The target is a Knr4/Smi1-like domain-containing protein from Bacillota, with the sequence: MKKFTKIIERFEQNIIRNGLEAKEAKEAFGQAKPDDLNNFTLLYETFAKWSAFYEEKDLENLKSYSIPETIVTFYRNFEPQNLPALGDGIRLLGLEQIKEENASAVPSMFFVKFGLLTVATTIGGNVICLDLNAIKNDEPSVLIADHSFCSYNDDLDVIECVIVPDDIADNYSDDEPIVLTYDLIKSCLPQVADSFSDFLNKLANEEYVDIENEYL

The starting design is a 67-residue minibinder: PPSLRRVYREVKEQIDPDDPDEVEAFIESGGLEALIRALWGPELVAENPEAFERTLQQVEAILLSRR

Co-folded model of the target and the binder:
């Protein structure tokens, strides 16, 4: 994993350049606890086992997803550990936070059955997700979602899209609910990086000046 | 009844939903409830009071979600 080592060194340099202590830079990333890493590799089995939210077809989809070995190796060696806030307002989640975010937080929990895994959040509460359906060289592409993108409609028992581009919305009447699908995720959620390592590299190089205004 | 998408669009015409102070004020003043009542109309609200309340709570949850 020499590419991740170089990216993390850049992160550490940027933490120091932003006026923080060398100790804080060295403690920003660390080795994952073995139990946390094991739970991370089994994450989709866990979601399929404990969720009353999912229908039988959703359970089959959940079981089809696995965390790519490249991603597991990153967290094994470089789990985010209370990173200091940088100027871009993006917060990389550690493994326990990833589990909690994807199990219970909106909108992350609604994306899980579609193969999205939230790994970072923004200051505005927006979510940055790996798309496990779009893997190249063992790495997923990276998407961003508005925190208000979708919501659960209790009366219809569906996840309803709240924010869609006009050209998609034109295919529905104003009062027709737009039920969330993976095709809508791909059409509506902007891509912020071609891969997880591309995302980390851009973040370490401060290329996301104002990610929320650039992409949302 | 109006969709959540339509309600959210109408909210955006009155406040900035990304400004938590505007959202809180709009909810506390009763402005959100008044907007949804206007979109539904009095007959639909009177006929479906529990569904109206659920819609109000759902829109509040969307607007108050973490930013």
């Amino acid at each position: 994993m020499k590419k991740f080592t170089k990216i993390i060194e850049r992160f550490e340099q940027n933490i120091i350049r932003n006026g923080l202590e060398a100790k804080e830079a060295k403690e920003a990333f660390g080795q994952a606890k073995p139990d946390d890493l094991n739970n991370f590799t089994l994450l989709y089995e866990t979601f399929a086992k404990w969720s009353a939210f999912y229908e039988e077809k959703d359970l089959e989809n959940l079981k089809s997803y696995s965390i790519p070995e490249t991603i597991v190796t990153f967290y094994r060696n470089f789990e985010p550990q209370n990173l200091p806030a940088l100027g871009d307002g993006i917060r990389l989640l550690g493994l326990e936070q990833i589990k909690e975010e994807n199990a219970s937080a909106v909108p992350s929990m609604f994306f899980v059955k579609f193969g999205l895994l939230t790994v970072a959040t923004t200051i505005g509460g927006n979510v940055i997700c790996l798309d496990l359906n779009a893997i190249k060289n063992d790495e997923p592409s990276v998407l961003i979602a508005d925190h208000s993108f979708c919501s659960y409609n209790d009366d219809l028992d569906v996840i309803e899209c709240v924010i869609v581009p006009d050209d998609i919305a034109d295919n529905y009447s104003d009062d027709e609910p737009i039920v969330l699908t993976y095709d809508l995720i791909k059409s509506c959620l902007p891509q912020v990086a071609d891969s997880f390592s591309d995302f980390l590299n851009k973040l370490a190089n401060e290329e996301y000046v104002d990610i929320e205004n650039e992409y949302l | 009844p109006p969709s959540l998408r339509r309600v959210y669009r109408e909210v955006k015409e009155q406040i900035d939903p990304d400004d938590p102070d505007e959202v809180e004020a709009f909810i506390e003043s009763g402005g959100l409830e008044a907007l949804i009542r206007a979109l539904w109309g009095p007959e639909l609200v009177a006929e479906n009071p529990e569904a109206f309340e659920r819609t109000l709570q759902q829109v509040e949850a969307i607007l108050l979600s973490r930013r």

The site is formed mostly by target loops and strands. Acidic D154, D155, E160, D174 and D175 lie alongside hydrophobic V162, I163 and I178 and polar H147, S148 and S151. The binder meets them with helix 1, helix 5 and its terminal loops. All structures and binding outcomes here are computed predictions, not measurements.

The first step makes three binder substitutions, S3T, D18K and Q58D. S3 hydrogen-bonds to target D174 and D175, while D18 grazes target H147 and Q58 grazes target Y152 to D155. The variant's predicted binding far outperforms that of the starting design, and it becomes the baseline. T3 keeps the bond to the target D174 backbone and rests against D175, E176 and P177. K18 bonds to the target L216 backbone, and D58 sits near the like charge of target D154. Threonine's extra methyl and lysine's positive charge may suit this acidic site, but no substitution is isolated.

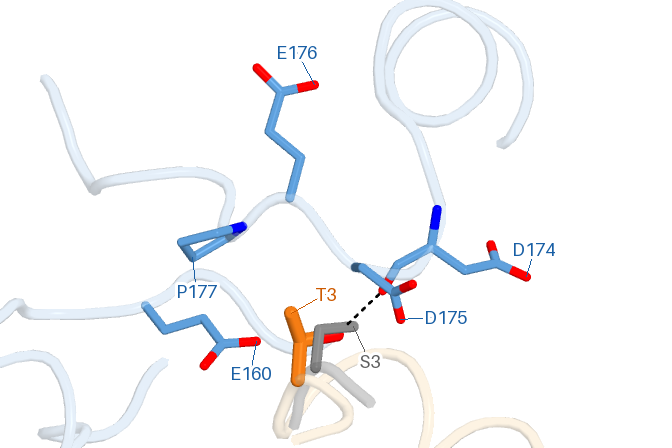
S3T is shown with the old side chain in gray, the new one in orange, and target E160 and D174 to P177 in blue. Dashes in these pictures mark polar contacts in a single prediction; only those that persist from model to model count as bonds in the text.

The next step combines R6H, D58S and I62M. R6 forms a salt bridge with target D175, D58 lies near target D154, and I62, in helix 5, rests on target S148, S151 and V162. The predicted interface is far worse than the baseline's. No reliable binding mode emerges, so the loss of the salt bridge or of isoleucine's fit is only a possible cause.

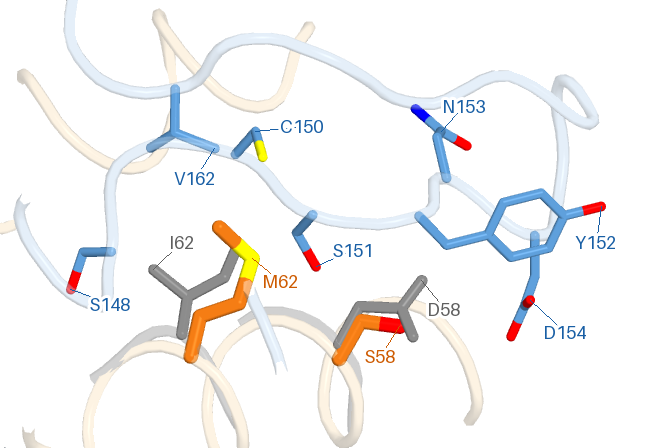
I62M and D58S are overlaid on the baseline pose, near target S148, S151, D154 and V162.

P1H changes the binder's first residue, which has no stable target contact. What follows for predicted binding is a large impairment. H1 hydrogen-bonds to target D155, but at the binder's other end R66 loses its salt bridge to target E101 and its bond to the V106 backbone. The local gain may come at the cost of shifting the binder.

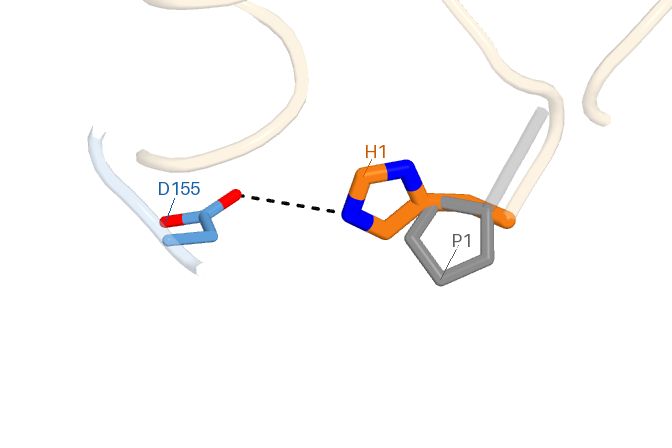
P1H is shown beside target D155.

Y8L replaces a helix 1 tyrosine that lies against target S148, V162 and I163. In modelled binding, the variant falls far short of the baseline and cannot be placed with confidence. Leucine is also hydrophobic, so this patch probably needs something more that tyrosine offers, such as the reach or flat face of its ring.

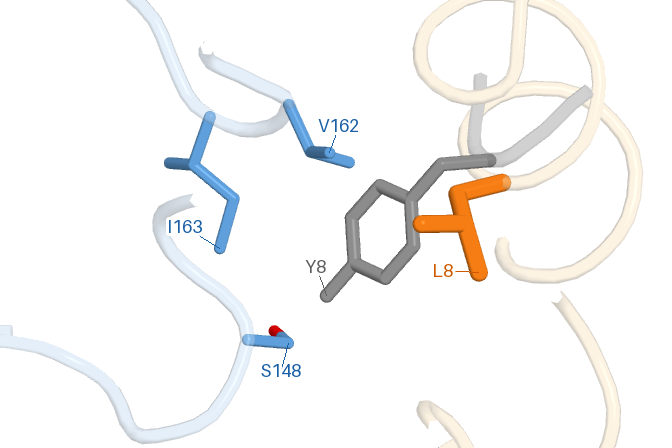
Y8L is shown with target S148, V162 and I163.

L4Y and R6A follow, both in helix 1. L4 touches target N153 and E160 and bonds to E160 through its backbone, while R6 touches target D174 and pairs with D175. The computed interface is better, and this variant becomes the baseline. Y4 keeps leucine's contacts, A6 still touches target D174, and binder T3 gains packing on target E160 and a backbone bond to D174. The R6 salt bridge is thus dispensable in this setting. A broader ring may seat the helix better, though either substitution could be responsible.

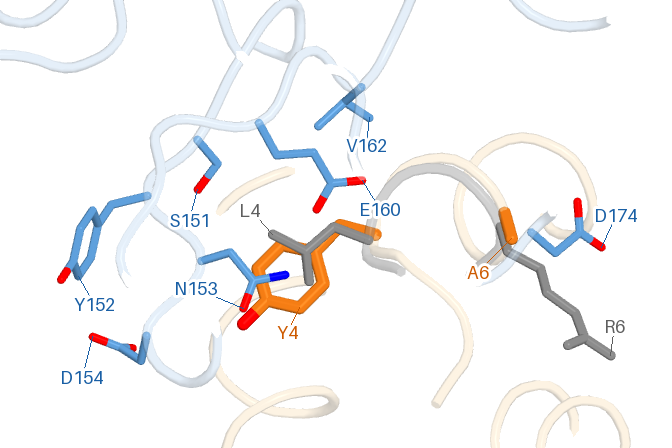
L4Y and R6A are shown with target N153, E160, V162 and D174.

Y4Q then exchanges the ring lying on target N153 and E160 for a flexible amide. The expected result is much weaker binding. Q4 hydrogen-bonds to target S151, E160 and the Y152 backbone, yet binder T3 and R5 lose their contacts with target E160. The new bonds may not repay the cost of removing water from polar groups, whereas leucine and tyrosine offer nonpolar surface.

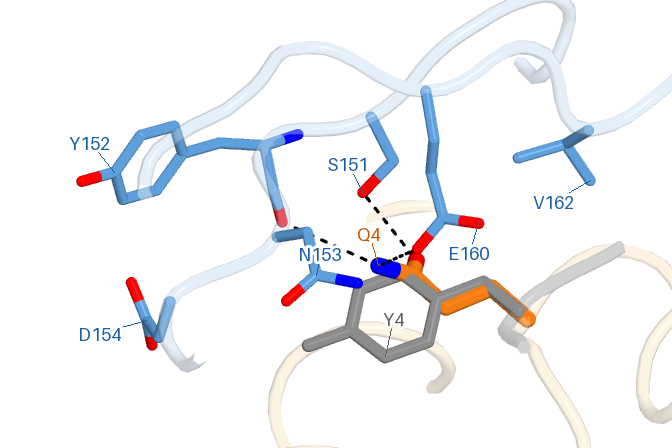
Y4Q is shown with target S151, Y152, N153 and E160.

Y4V and I62W alter the same tyrosine and the isoleucine on target S148, S151 and V162. Predicted binding underperforms the baseline by a wide margin, with no dependable placement. Valine may cover too little surface, or tryptophan may be too bulky for the space.

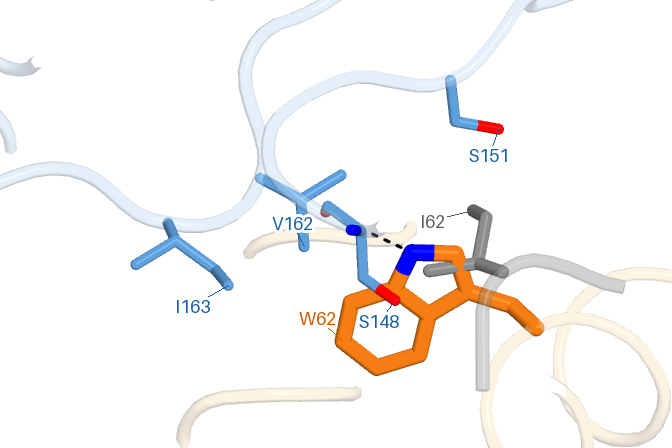
I62W is shown with target S148, S151, V162 and I163.

P2N and R5T come next. P2 only brushes target D174 and D175. R5, in helix 1, lies along target V162 and I178, hydrogen-bonds to the backbone of S173 and E176, and uses its own backbone to bond to E160. The modelled interface is far worse than the baseline's, and its geometry is uncertain. Threonine is probably too short to span arginine's contacts, although P2N may contribute.

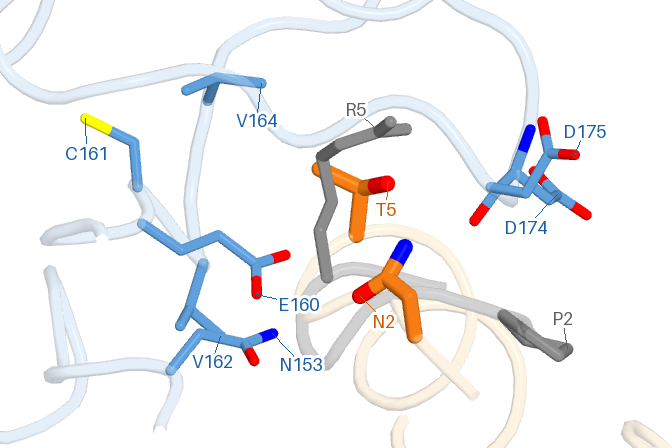
R5T and P2N are overlaid on the baseline pose, near target E160, V162, D174 and D175.

A6E and T55L change the alanine touching target D174 and a helix 5 threonine that skims target D155. A large loss of predicted binding follows, without a well-defined complex. Repulsion between binder E6 and target D174 and D175 is plausible, but cannot be separated from the effect of T55L.

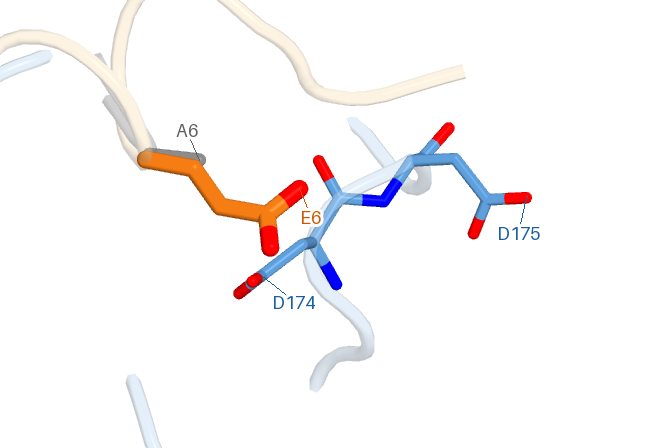
A6E is overlaid on the baseline pose beside target D174 and D175.

R5V, made alone, replaces the arginine that reaches across target V162 and I178 to the loop backbone. The variant is predicted to bind far less well than the baseline and finds no reliable position. This isolates R5 as important. Valine keeps some hydrophobic character, so the missing features are probably length, charge and hydrogen-bond donors.

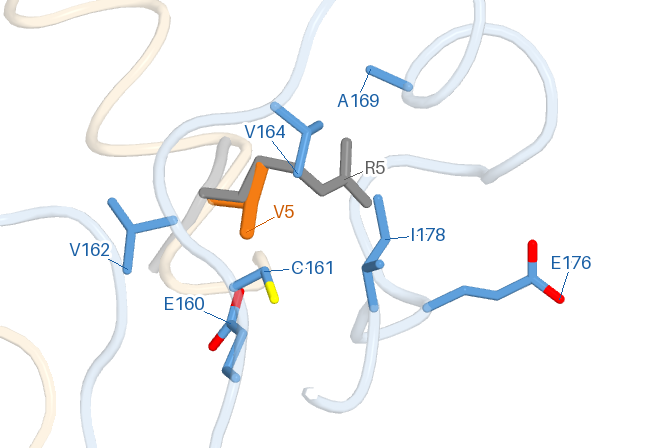
R5V is overlaid on the baseline pose, among target E160, V162, E176 and I178.

K18G and L63M affect two peripheral residues. In the baseline, loop residue K18 lightly contacts target D146 and L216, and L63 lightly contacts target H147 and S148. The predicted interface is far worse, with no trustworthy arrangement of the chains. Such faint contacts do not explain the loss, though glycine may loosen the binder's loop.

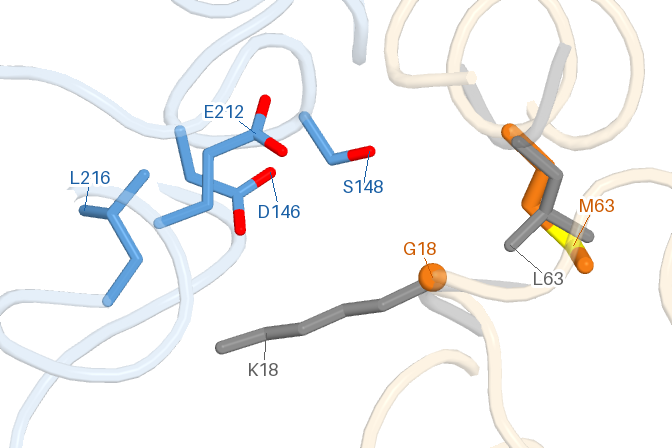
K18G and L63M are overlaid on the baseline pose, near target D146, S148, E212 and L216.

K18Y and L64R change that lysine again, along with a loop leucine that grazes target H147. The computed effect on binding is impairment. Y18 rests against target D146 and hydrogen-bonds to it, while R64 finds no lasting partner. Both replacements of K18 remove a positive charge near an acidic residue, which may matter, but neither is tested alone.

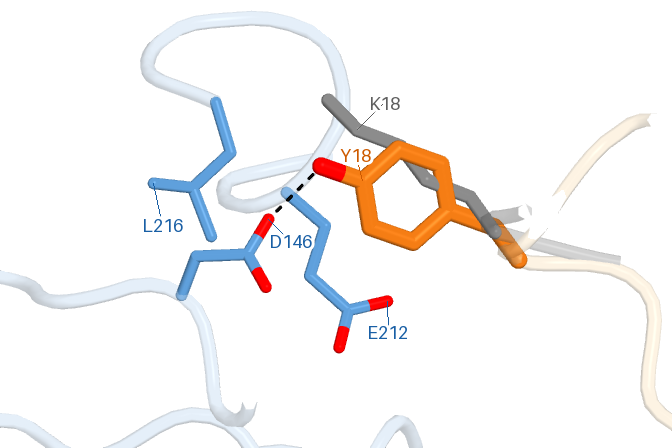
K18Y is shown with target D146, E212 and L216.

R54K and D58Q modify helix 5, where R54 forms a salt bridge with target D155 and D58 neighbors target D154. Predicted binding falls far below the baseline, and the pose is unresolved. Charge alone does not explain this, since lysine stays positive and glutamine removes an apparent repulsion. Arginine's particular shape may count, or D58 may help in a way its contacts do not reveal.

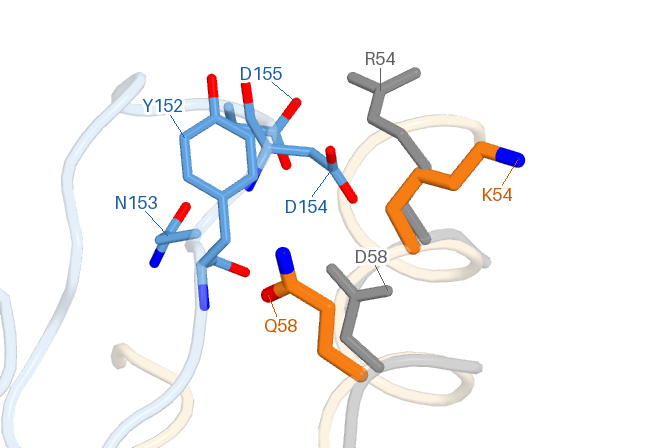
D58Q and R54K are overlaid on the baseline pose, facing target Y152 to D155.

P1L replaces the terminal proline, which at most brushes target D174 and D175. The predicted interface is better than the baseline's, and the substitution is carried forward. L1 lies against target D155. Histidine reaches the same residue but loses contacts elsewhere, so the benefit probably comes from added packing that leaves the rest of the interface intact.

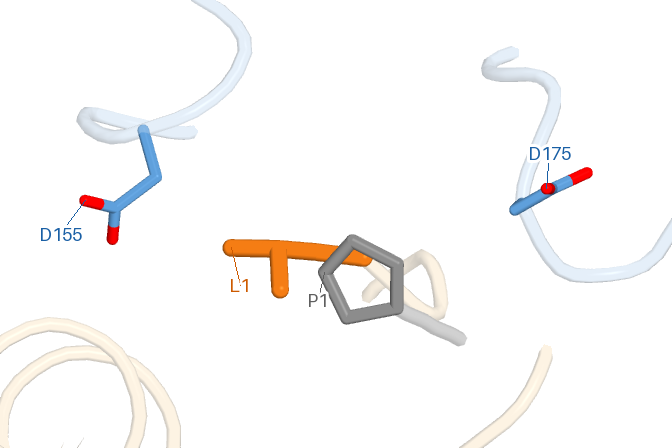
P1L is shown with target D155 and D175.

P2Q, R5E and D58L change the proline near target D174 and D175, the arginine bonded to target S173 and E176, and the aspartate beside target D154. Modelled binding is greatly impaired, and no clear pose remains. Glutamate cannot donate arginine's hydrogen bonds and brings negative charge to an acidic loop, a likely cause among the three substitutions.

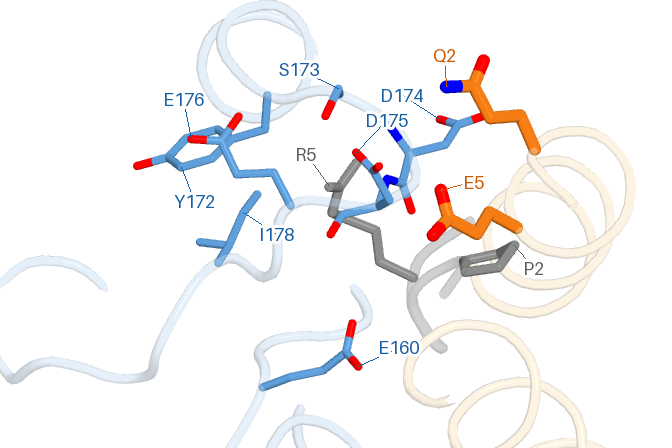
R5E and P2Q are overlaid on the baseline pose, near target E160, Y172 to E176, and I178.

L1F, P2G and R5M replace the leucine on target D155, the adjacent proline, and the arginine crossing target V162 and I178. In predicted binding, the variant greatly underperforms the baseline, and its placement is uncertain. Methionine is long but lacks arginine's charged, hydrogen-bonding tip. That fits the other R5 results, although L1F and P2G may also contribute.

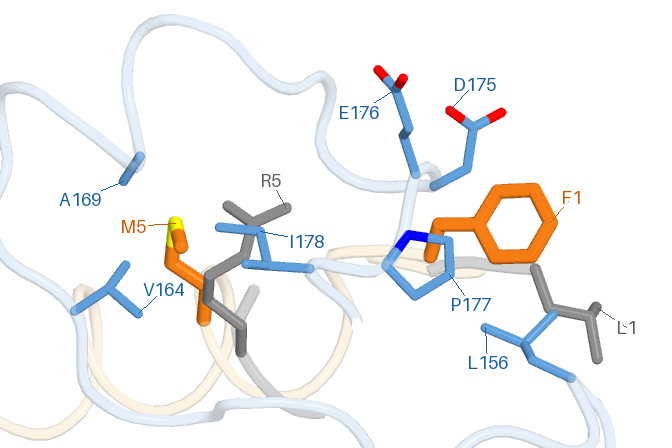
R5M and L1F are overlaid on the baseline pose, near target L156, V164, E176 and I178.

The best design carries P1L, S3T, L4Y, R6A, D18K and Q58D. It has a confidently modelled interface and is predicted to bind far better than the start. Its sequence is: LPTYRAVYREVKEQIDPKDPDEVEAFIESGGLEALIRALWGPELVAENPEAFERTLQDVEAILLSRR

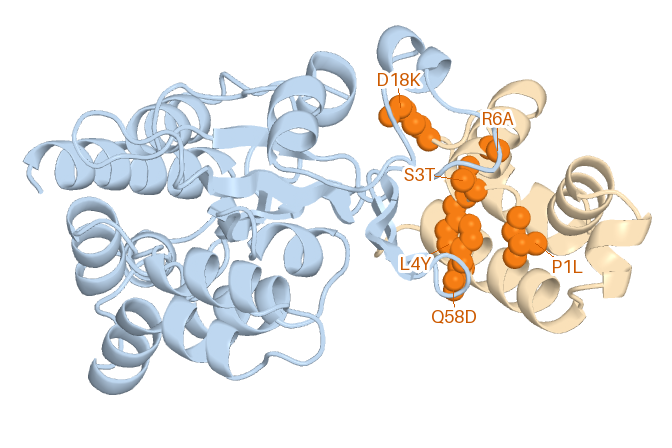
The final complex is shown with the target in pale blue, the binder in pale orange, and the substituted side chains as orange spheres.

The predictions favor a binder anchored by R5 and Y8, with arginine crossing the target's hydrophobic patch to bond to the loop backbone and tyrosine covering target V162 and I163. Around them, they favor leucine at position 1 and a large, mostly nonpolar side chain at 4, with tyrosine in the best design. Support for other binder positions comes only from combined substitutions: threonine at 3, alanine at 6, lysine at 18 near target D146, arginine at 54 on target D155, aspartate at 58, and isoleucine at 62 on target S148, S151 and V162. Binder R9 and R66 add salt bridges to target D174 and E101 but are untested.

The predictions disfavor replacing R5, shrinking Y8 to leucine, and seeking hydrogen bonds with histidine at 1 or glutamine at 4, where contacts elsewhere are lost. Less directly, they also disfavor acidic side chains at binder positions 5 and 6, beside the target's acidic loop.